Fitting a minibinder to a clostridial CPCC domain protein

How can a small protein cover exposed aromatic and aliphatic side chains while also satisfying the charges and amides scattered among them? That is the problem posed by this site on a cysteine-rich CPCC domain-containing protein from Clostridia. All structures and outcomes here are computed predictions, not measurements, and real binding may differ.

Target sequence: MSKWKIDNWIEECALKPIEYFSPTAIQKDLDIEINQIFDRLMFLVNDEKLKLSWRIVCPFCFRQVDICNNNDVLPRYVDCWECGEIEVTKDMVYPLFSISDEYRQELLKQKKTQKKSHPLLFARREKARISCH

Starting binder, a helical design of 65 residues: QITIADVLIEQLKEYMSPDSMKKILKSYLKKNKGPKEEEILERLKEVSKDQQFLVILIIFFLLKQ

This is the structural model for those sequences.
């Protein structure tokens, strides 16, 4: 069941100082269909474990130029420092997800219990792979 | 000018199955019981897969945030 793999990926992301992650980052790491990932992420947004935001990407250089929350009004124009002023269109806007503060604290509490059970894993934290963005 | 609702509609239509959308809505309504939610639950019995159901779900996601 792909749901369990997605949840585990999110739990590992909570241990890192990364605020946002994308469905494509999960797809790259887990090789799971994007539809299954998006279904699970939206379920977790409804369950208040994740929050949804929006990344605006330059269509010419593909850099992130802004992030908007659901309560924000999308800007009509954005400035790409490399490509200049660009009118925002739907195809420039991508979903981003973040772990809610409440759920992050719950996950950190669970990991404290897990660290007591696995001291060798705790000692090797410095070598952790980064893939949450 | 486009809105976040326009983008959300496109994302839900592209990437979510109708069954997943129904599951999420039912989960929300079980947790959030009130006059508004009970009316939506009755409407859910009449609506299966049309545009009205999708619009209602989008409104809940936007209002919840």
């Amino acid at each position: 069941m792909s749901k369990w793999k997605i949840d585990n990926w999110i739990e590992e992301c909570a241990l890192k100082p990364i605020e946002y992650f994308s469905p494509t980052a999960i797809q790259k790491d887990l090789d799971i269909e994007i539809n299954q990932i998006f279904d699970r992420l939206m379920f977790l947004v409804n369950d208040e474990k994740l929050k949804l935001s929006w990344r605006i990407v330059c269509p010419f250089c593909f850099r992130q130029v802004d992030i908007c929350n659901n309560n924000d009004v999308l800007p009509r124009y954005v400035d790409c420092w490399e490509c200049g002023e660009i009118e925002v269109t739907k195809d420039m806007v991508y979903p981003l997800f973040s772990i809610s503060d409440e759920y992050r604290q719950e996950l950190l509490k669970q990991k404290k219990t897990q660290k007591k059970s696995h001291p060798l894993l705790f000692a090797r934290r410095e070598k952790a792979r980064i893939s949450c963005h | 000018q486009i809105t976040i609702a326009d983008v959300l509609i496109e994302q839900l239509k592209e990437y979510m199955s109708p069954d997943s959308m129904k599951k999420i809505l039912k989960s929300y309504l079980k947790k959030n019981k009130g006059p508004k939610e009970e009316e939506i639950l009755e409407r859910l019995k009449e609506v299966s897969k049309d545009q009205q159901f999708l619009v209602i779900l989008i409104i809940f996601f936007l209002l919840k945030q």

Each round makes replacements in the template, the best design so far. Replaced residues always belong to the binder, and the partners they touch belong to the target.

1. Binder Ser20 hydrogen-bonds to the target's Asp39, and Lys31 forms a salt bridge with Asp47. Would you expect p.Ser20Glu with p.Lys31Tyr to loosen the binder's hold? Yes, the predicted hold loosens greatly, and no reliable pose emerges. Putting an acid beside Asp39 while removing a positive charge may suit this acidic patch poorly.

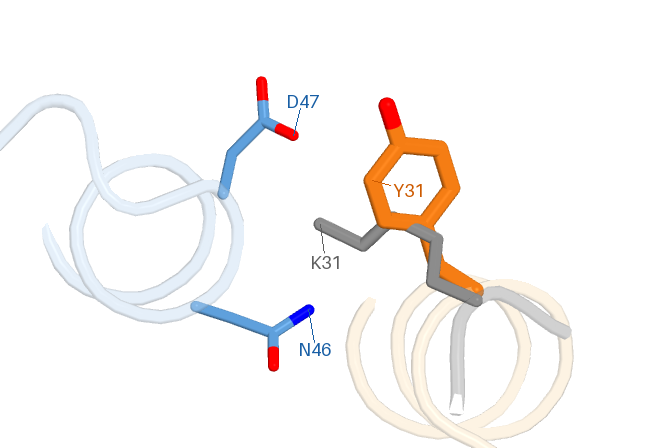
The p.Lys31Tyr replacement, laid onto the template's pose, with the old side chain gray, the new one orange, and target Asn46 and Asp47 blue. The close-ups each come from a single predicted structure, whose polar contacts are dashed; a bond that most other predictions lack is treated as absent in the text.

2. Ser20 meets Asp39, Ile24 rests against Met42, Phe43 and Asn46, and Lys64 pairs with Glu48. What consequence do p.Ser20Leu, p.Ile24Met and p.Lys64Asn have for binding? Predicted binding becomes much weaker. The binder's placement is uncertain, but leucine's inability to hydrogen-bond through its side chain may contribute.

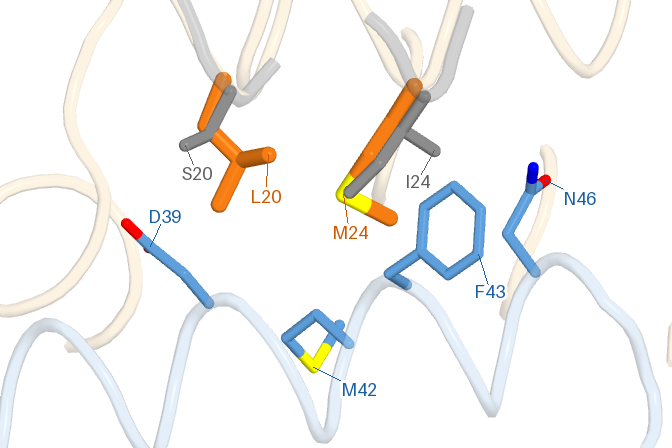
Replacements p.Ile24Met and p.Ser20Leu beside target Asp39, Met42, Phe43 and Asn46.

3. Val7 in helix 1 touches Trp54 and Val93; in helix 2, Tyr28 grazes Asn46 and Lys31 pairs with Asp47. Are p.Val7Thr, p.Tyr28Leu and p.Lys31Pro predicted to strengthen or weaken binding? They are predicted to weaken it sharply, leaving no dependable pose. Proline may distort the helix, and threonine brings a hydroxyl to a hydrophobic contact.

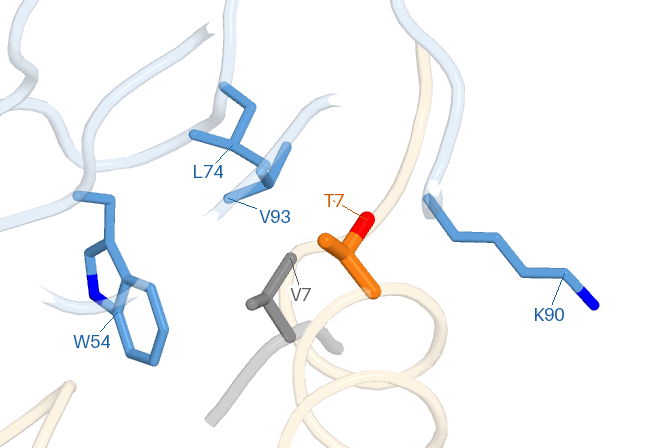
Replacement p.Val7Thr with target Trp54, Leu74, Lys90 and Val93.

4. Leu8 lies against Trp54, Ser20 bonds to Asp39, and the terminal Gln65 touches Asn70. Do p.Leu8Tyr, p.Ser20Asn and p.Gln65Pro favour or disfavour binding? They strongly disfavour it in the model. Tyrosine might crowd the target's tryptophan, although without a trustworthy complex the cause stays open.

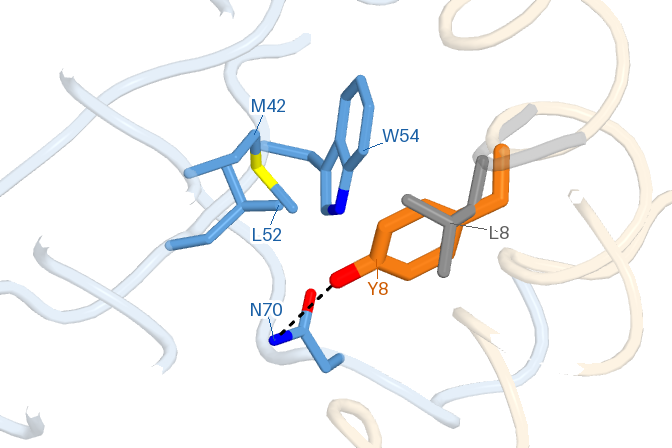
Replacement p.Leu8Tyr with target Met42, Leu52, Trp54 and Asn70.

5. Ile2 nestles among Leu74, Val88, Thr89 and Lys90, and Ile4 among Trp54, Asn70, Asp72 and Leu74; Ser27 skims Phe43 and Asn46. Would you expect p.Ile2Trp, p.Ile4Tyr and p.Ser27Met to loosen the hold? Yes, the computed hold is far looser, with no settled pose. Two large rings may not fit where neighbouring isoleucines sit.

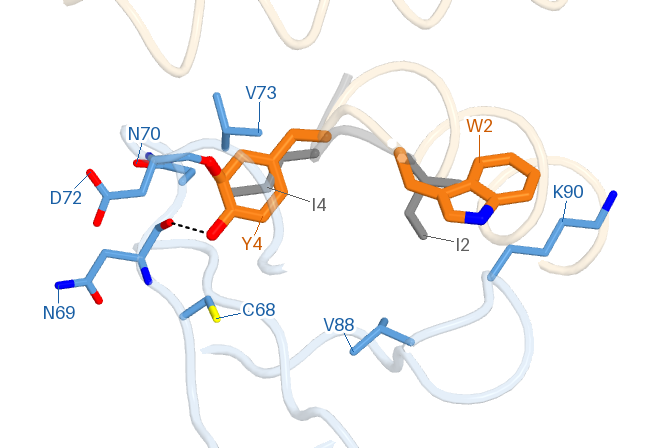
Replacements p.Ile4Tyr and p.Ile2Trp near target Asn70, Asp72, Val88 and Lys90.

6. Gln1 hydrogen-bonds to the backbone of the target's Leu74, and Lys31 pairs with Asp47. What do p.Gln1Glu and p.Lys31His do to binding? Modelled binding becomes much weaker, and the binder cannot be placed reliably. Both replacements make it more negative, possibly a drawback at a site with several acids.

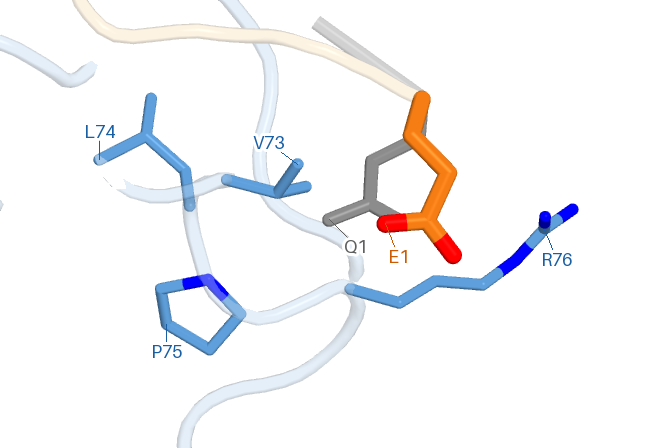
Replacement p.Gln1Glu beside target Val73, Leu74, Pro75 and Arg76.

7. Ile24 in helix 2 contacts Met42, Phe43 and Asn46, while Ile59 in helix 4 has no consistent partner. Are p.Ile24Leu and p.Ile59Val predicted to strengthen or weaken binding? They are predicted to strengthen it, and both enter the template. Leu24 keeps the same neighbours, without the backbone hydrogen bond Ile24 makes to Asn46. Binder Met16, Lys23 and Tyr28 gain contact with Asp39, Phe43 and Asn46 respectively, while Lys31 loses its salt bridge. Leucine suits helices and may seat this one better, but its effect is not isolated.

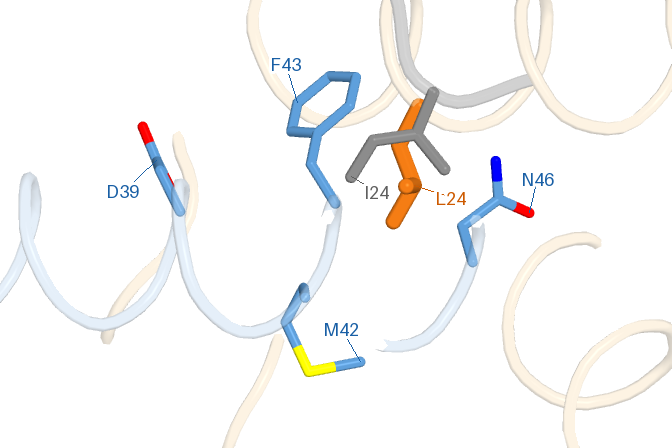
Replacement p.Ile24Leu with target Asp39, Met42, Phe43 and Asn46.

8. Gln11 sits against Phe38, Trp54 and Pro95, and Ser20 bonds to Asp39. Do p.Gln11His and p.Ser20Arg favour or disfavour binding? They do neither in the prediction, so the template stays. His11 keeps the same partners, and Arg20 forms a salt bridge with Asp39 and leans on Phe43. Binder Lys23 loses Phe43, so gains and losses may cancel.

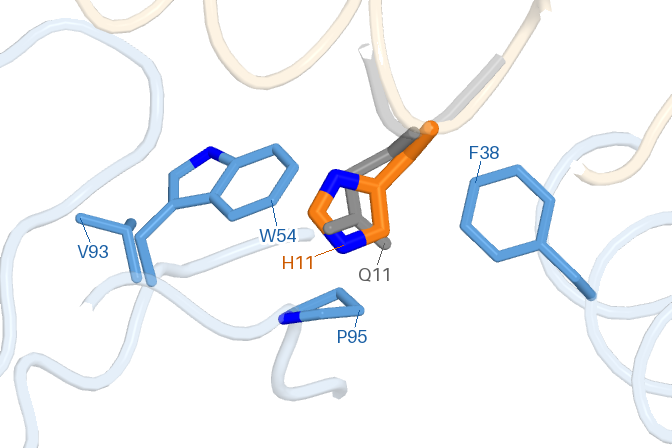
Replacement p.Gln11His among target Phe38, Trp54, Val93 and Pro95.

9. Glu14 brushes Asn35, while Tyr15 covers Ile34 and Phe38 and makes a backbone hydrogen bond to Asn35. Would you expect p.Glu14Lys and p.Tyr15Asn to loosen the hold? No, the predicted hold is about the same, and the template stands. Lys14 has no steady partner and Asn15 retains only Phe38, suggesting that this end of helix 1 is forgiving.

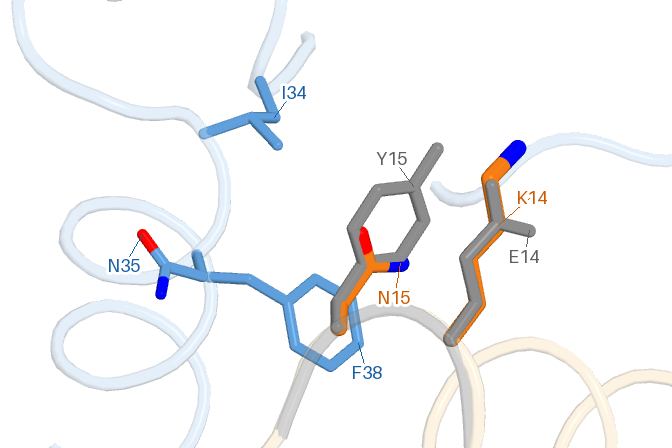
Replacements p.Tyr15Asn and p.Glu14Lys near target Ile34, Asn35 and Phe38.

10. Ile2 contacts Leu74 and Val88 through Lys90, Lys31 now bonds to the Asn46 backbone, and Leu62 touches Met42. What consequence do p.Ile2Trp, p.Lys31Tyr and p.Leu62Trp have? Computed binding becomes far weaker, with no credible pose. Aromatic bulk may obstruct docking; the first two replacements also appear in earlier losses, though never alone.

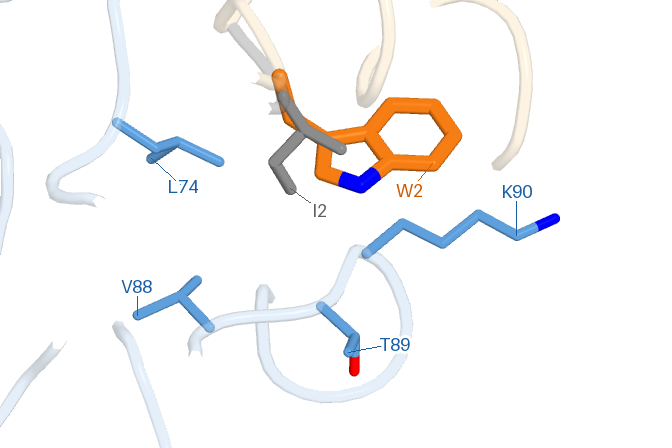
Replacement p.Ile2Trp with target Leu74, Val88, Thr89 and Lys90.

11. In helix 4, Leu62 touches Met42 and Leu63 touches Asn70. Are p.Leu62Tyr and p.Leu63Tyr predicted to strengthen or weaken binding? They are predicted to weaken it greatly. Neither tyrosine keeps a steady contact, and binder Gln1 leaves Arg76, although Lys31 regains its salt bridge with Asp47. The longer, more polar rings probably fit less well than leucines.

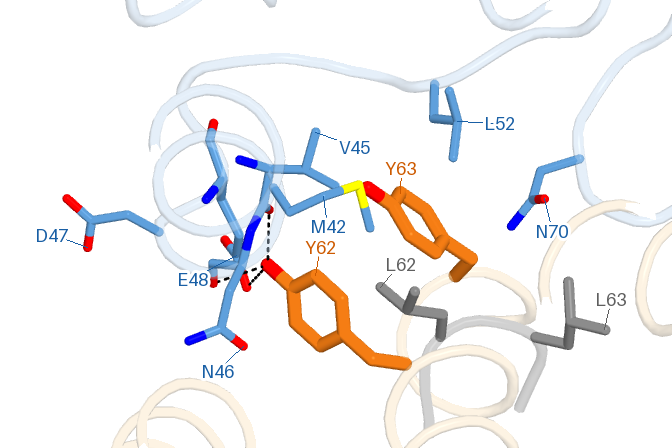
Replacements p.Leu62Tyr and p.Leu63Tyr near target Met42, Val45, Asn46 and Asn70.

12. Glu14 grazes Asn35, Lys23 lies on Phe43, and Tyr28 rests on Asn46. Do p.Glu14Met, p.Lys23Met and p.Tyr28Gln favour or disfavour binding? Neither: modelled binding is about level, and they are not kept. Met14 finds no lasting partner, Met23 retains Phe43, and Gln28 only just reaches Asn46. Methionine plausibly stands in for lysine's hydrocarbon stem.

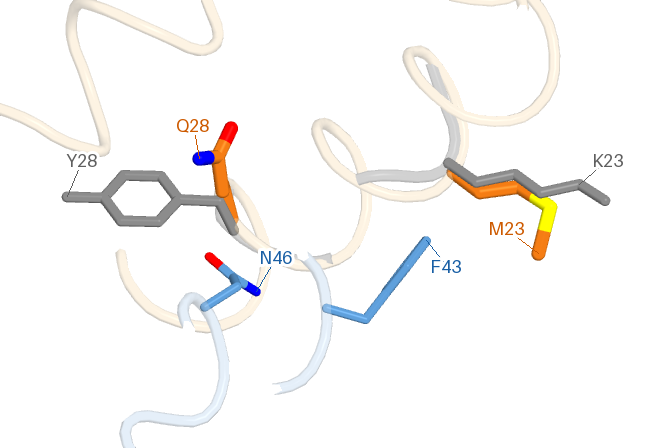
Replacements p.Lys23Met and p.Tyr28Gln beside target Phe43 and Asn46.

13. Glu10 pairs with Lys90, Gln11 meets Phe38, Trp54 and Pro95, and Ser27 hydrogen-bonds to Asn46. Would you expect p.Glu10Asp, p.Gln11His and p.Ser27Arg to loosen the hold? No, the predicted hold tightens, and all three join the template. Asp10 preserves the salt bridge and His11 the packing, while Arg27 lies along Phe43 and pairs with Asp47. This new charge pair is a plausible source of the gain, though the replacements are not tested separately.

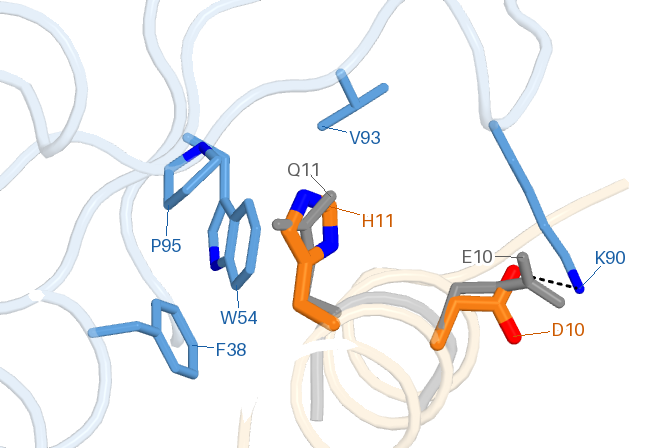
Replacements p.Gln11His and p.Glu10Asp with target Phe38, Trp54, Lys90, Val93 and Pro95.

14. Ile4 contacts Trp54, Asn70, Asp72 and Leu74; Asp6 skims Lys90, and Leu62 now only brushes Met42, Val45 and Asn70. What do p.Ile4Val, p.Asp6Tyr and p.Leu62Phe do to binding? Predicted binding becomes weaker. Val4 loses Asp72, Tyr6 hardly engages Lys90, and binder Ile2 loses Val88. Phe62 settles against Met42, Val45 and Asn46, apparently without making up for looser packing near the binder's N-terminus.

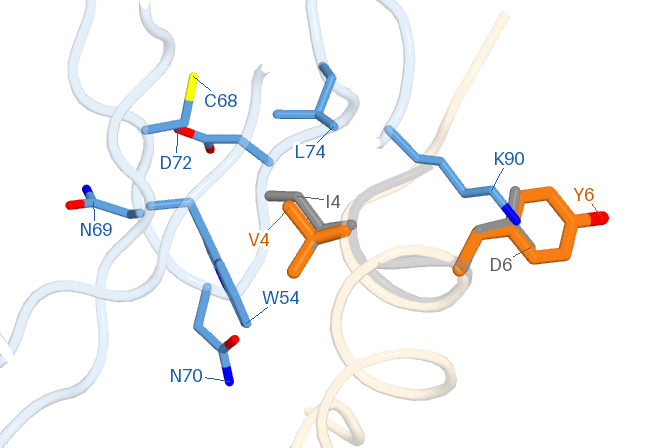
Replacements p.Ile4Val and p.Asp6Tyr near target Trp54, Asn70, Asp72, Leu74 and Lys90.

15. Binder Gln51 and Gln52, in helix 4, make no sustained contact with the target. Are p.Gln51Pro and p.Gln52Leu predicted to strengthen or weaken binding? They are predicted to weaken it. Neither new residue engages the target, so contacts do not explain the loss; an effect on the binder's own fold is possible.

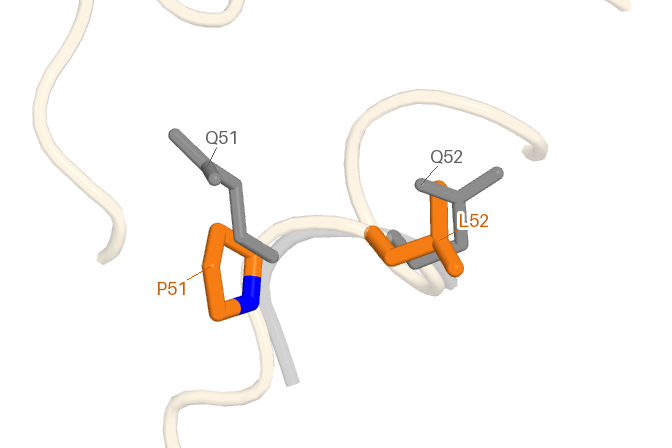
Replacements p.Gln51Pro and p.Gln52Leu, with no target residue near enough to draw.

16. Ile4 lies among Trp54, Asn70, Asp72 and Leu74, Asp6 grazes Lys90, and the loop residue Met16 spans Phe38, Asp39 and Met42. Do p.Ile4Ala, p.Asp6Ser and p.Met16Phe favour or disfavour binding? They heavily disfavour it in the model, and the pose becomes uncertain. Alanine may leave a gap, while rigid phenylalanine may not follow methionine's flexible path.

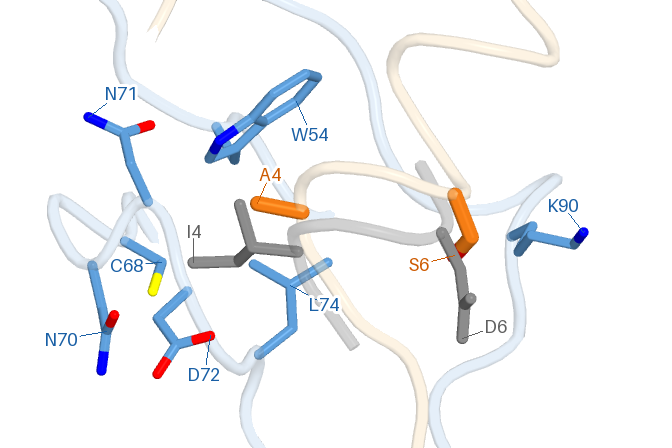
Replacements p.Ile4Ala and p.Asp6Ser near target Trp54, Asn70, Asp72, Leu74 and Lys90.

17. Ile4 sits between Trp54 and the target loop bearing Asn70, Leu8 also touches Trp54, and Leu62 skims Met42, Val45 and Asn70. Would you expect p.Ile4Trp, p.Leu8His and p.Leu62Val to loosen the hold? Yes, the computed hold loosens. Trp4 meets Trp54, Cys68 and Leu74 and hydrogen-bonds to the Asp72 backbone, His8 keeps Trp54 and bonds to Asn70, and Val62 touches Asn46. However, binder His11 loses Phe38 and Pro95, so the new bonds may come at the expense of packing further along helix 1.

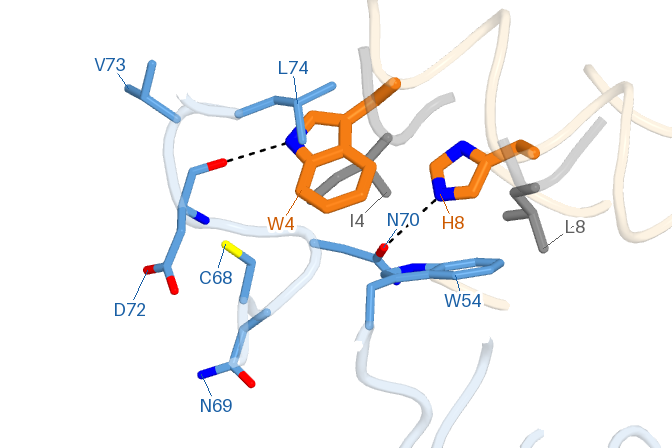
Replacements p.Ile4Trp and p.Leu8His near target Trp54, Cys68, Asn70, Asp72 and Leu74.

18. Asp6 brushes Lys90, Tyr15 covers Ile34, Asn35 and Phe38, and Leu24 rests on Phe43 and Asn46. What consequence do p.Asp6Trp, p.Tyr15Ile and p.Leu24Ala have? Expected binding becomes far weaker, with no reliable placement. Since position 15 accepts asparagine in round 9, lost packing at position 24 is a reasonable suspect, though either other replacement could contribute.

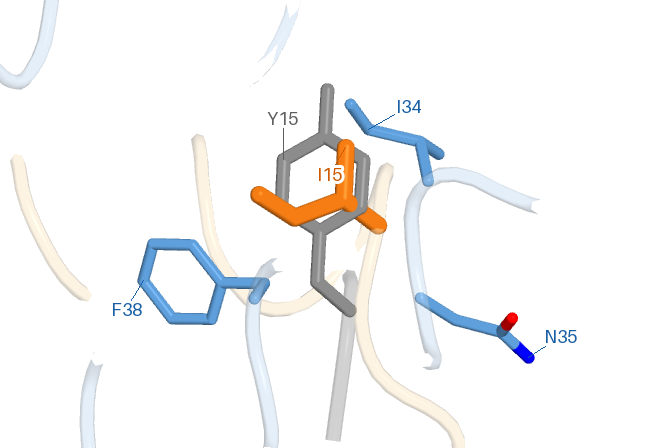
Replacement p.Tyr15Ile beside target Ile34, Asn35 and Phe38.

The best design is the template from round 13, carrying p.Glu10Asp, p.Gln11His, p.Ile24Leu, p.Ser27Arg and p.Ile59Val. It is predicted to bind far better than the starting binder, and its interface is modelled with confidence.

Final sequence: QITIADVLIDHLKEYMSPDSMKKLLKRYLKKNKGPKEEEILERLKEVSKDQQFLVILIVFFLLKQ

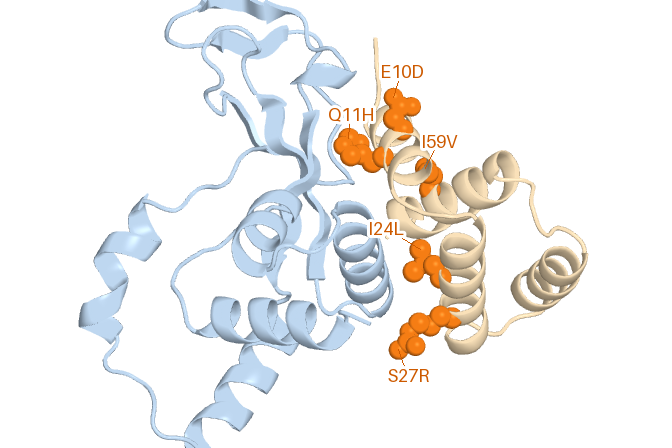
The final complex, with the target pale blue, the binder pale orange, and side chains that differ from the start as orange spheres.

What does this target want from a binder? Because every round combines replacements, preferences at single positions remain inferences. The predictions favour medium-sized aliphatic side chains at binder positions 2, 4, 7 and 8, covering the target's Trp54, Leu74 and Val93. Variants with either smaller or larger residues than isoleucine at position 4 all fare worse. Nearby, the favoured design has an acid at position 10 for the target's Lys90, histidine at 11 against Phe38, Trp54 and Pro95 (where glutamine also fits), and methionine at 16 across Phe38 and Met42.

Along helix 2, the predictions favour leucine at 24 against the target's Phe43 and Asn46, serine or arginine at 20 for Asp39, and arginine at 27 for Asp47. They also favour keeping binder Lys31, although its salt bridge appears dispensable. Positions 14, 15, 23 and 28 allow some variation.

The predictions argue against aromatic bulk at binder positions 2, 4, 62 and 63, proline within helices, alanine in place of the packed residues at 4 and 24, and added negative charge facing the target's Asp39 and Asp47. Overall, they favour adding complementary charge while preserving the close hydrophobic fit around the target's Trp54.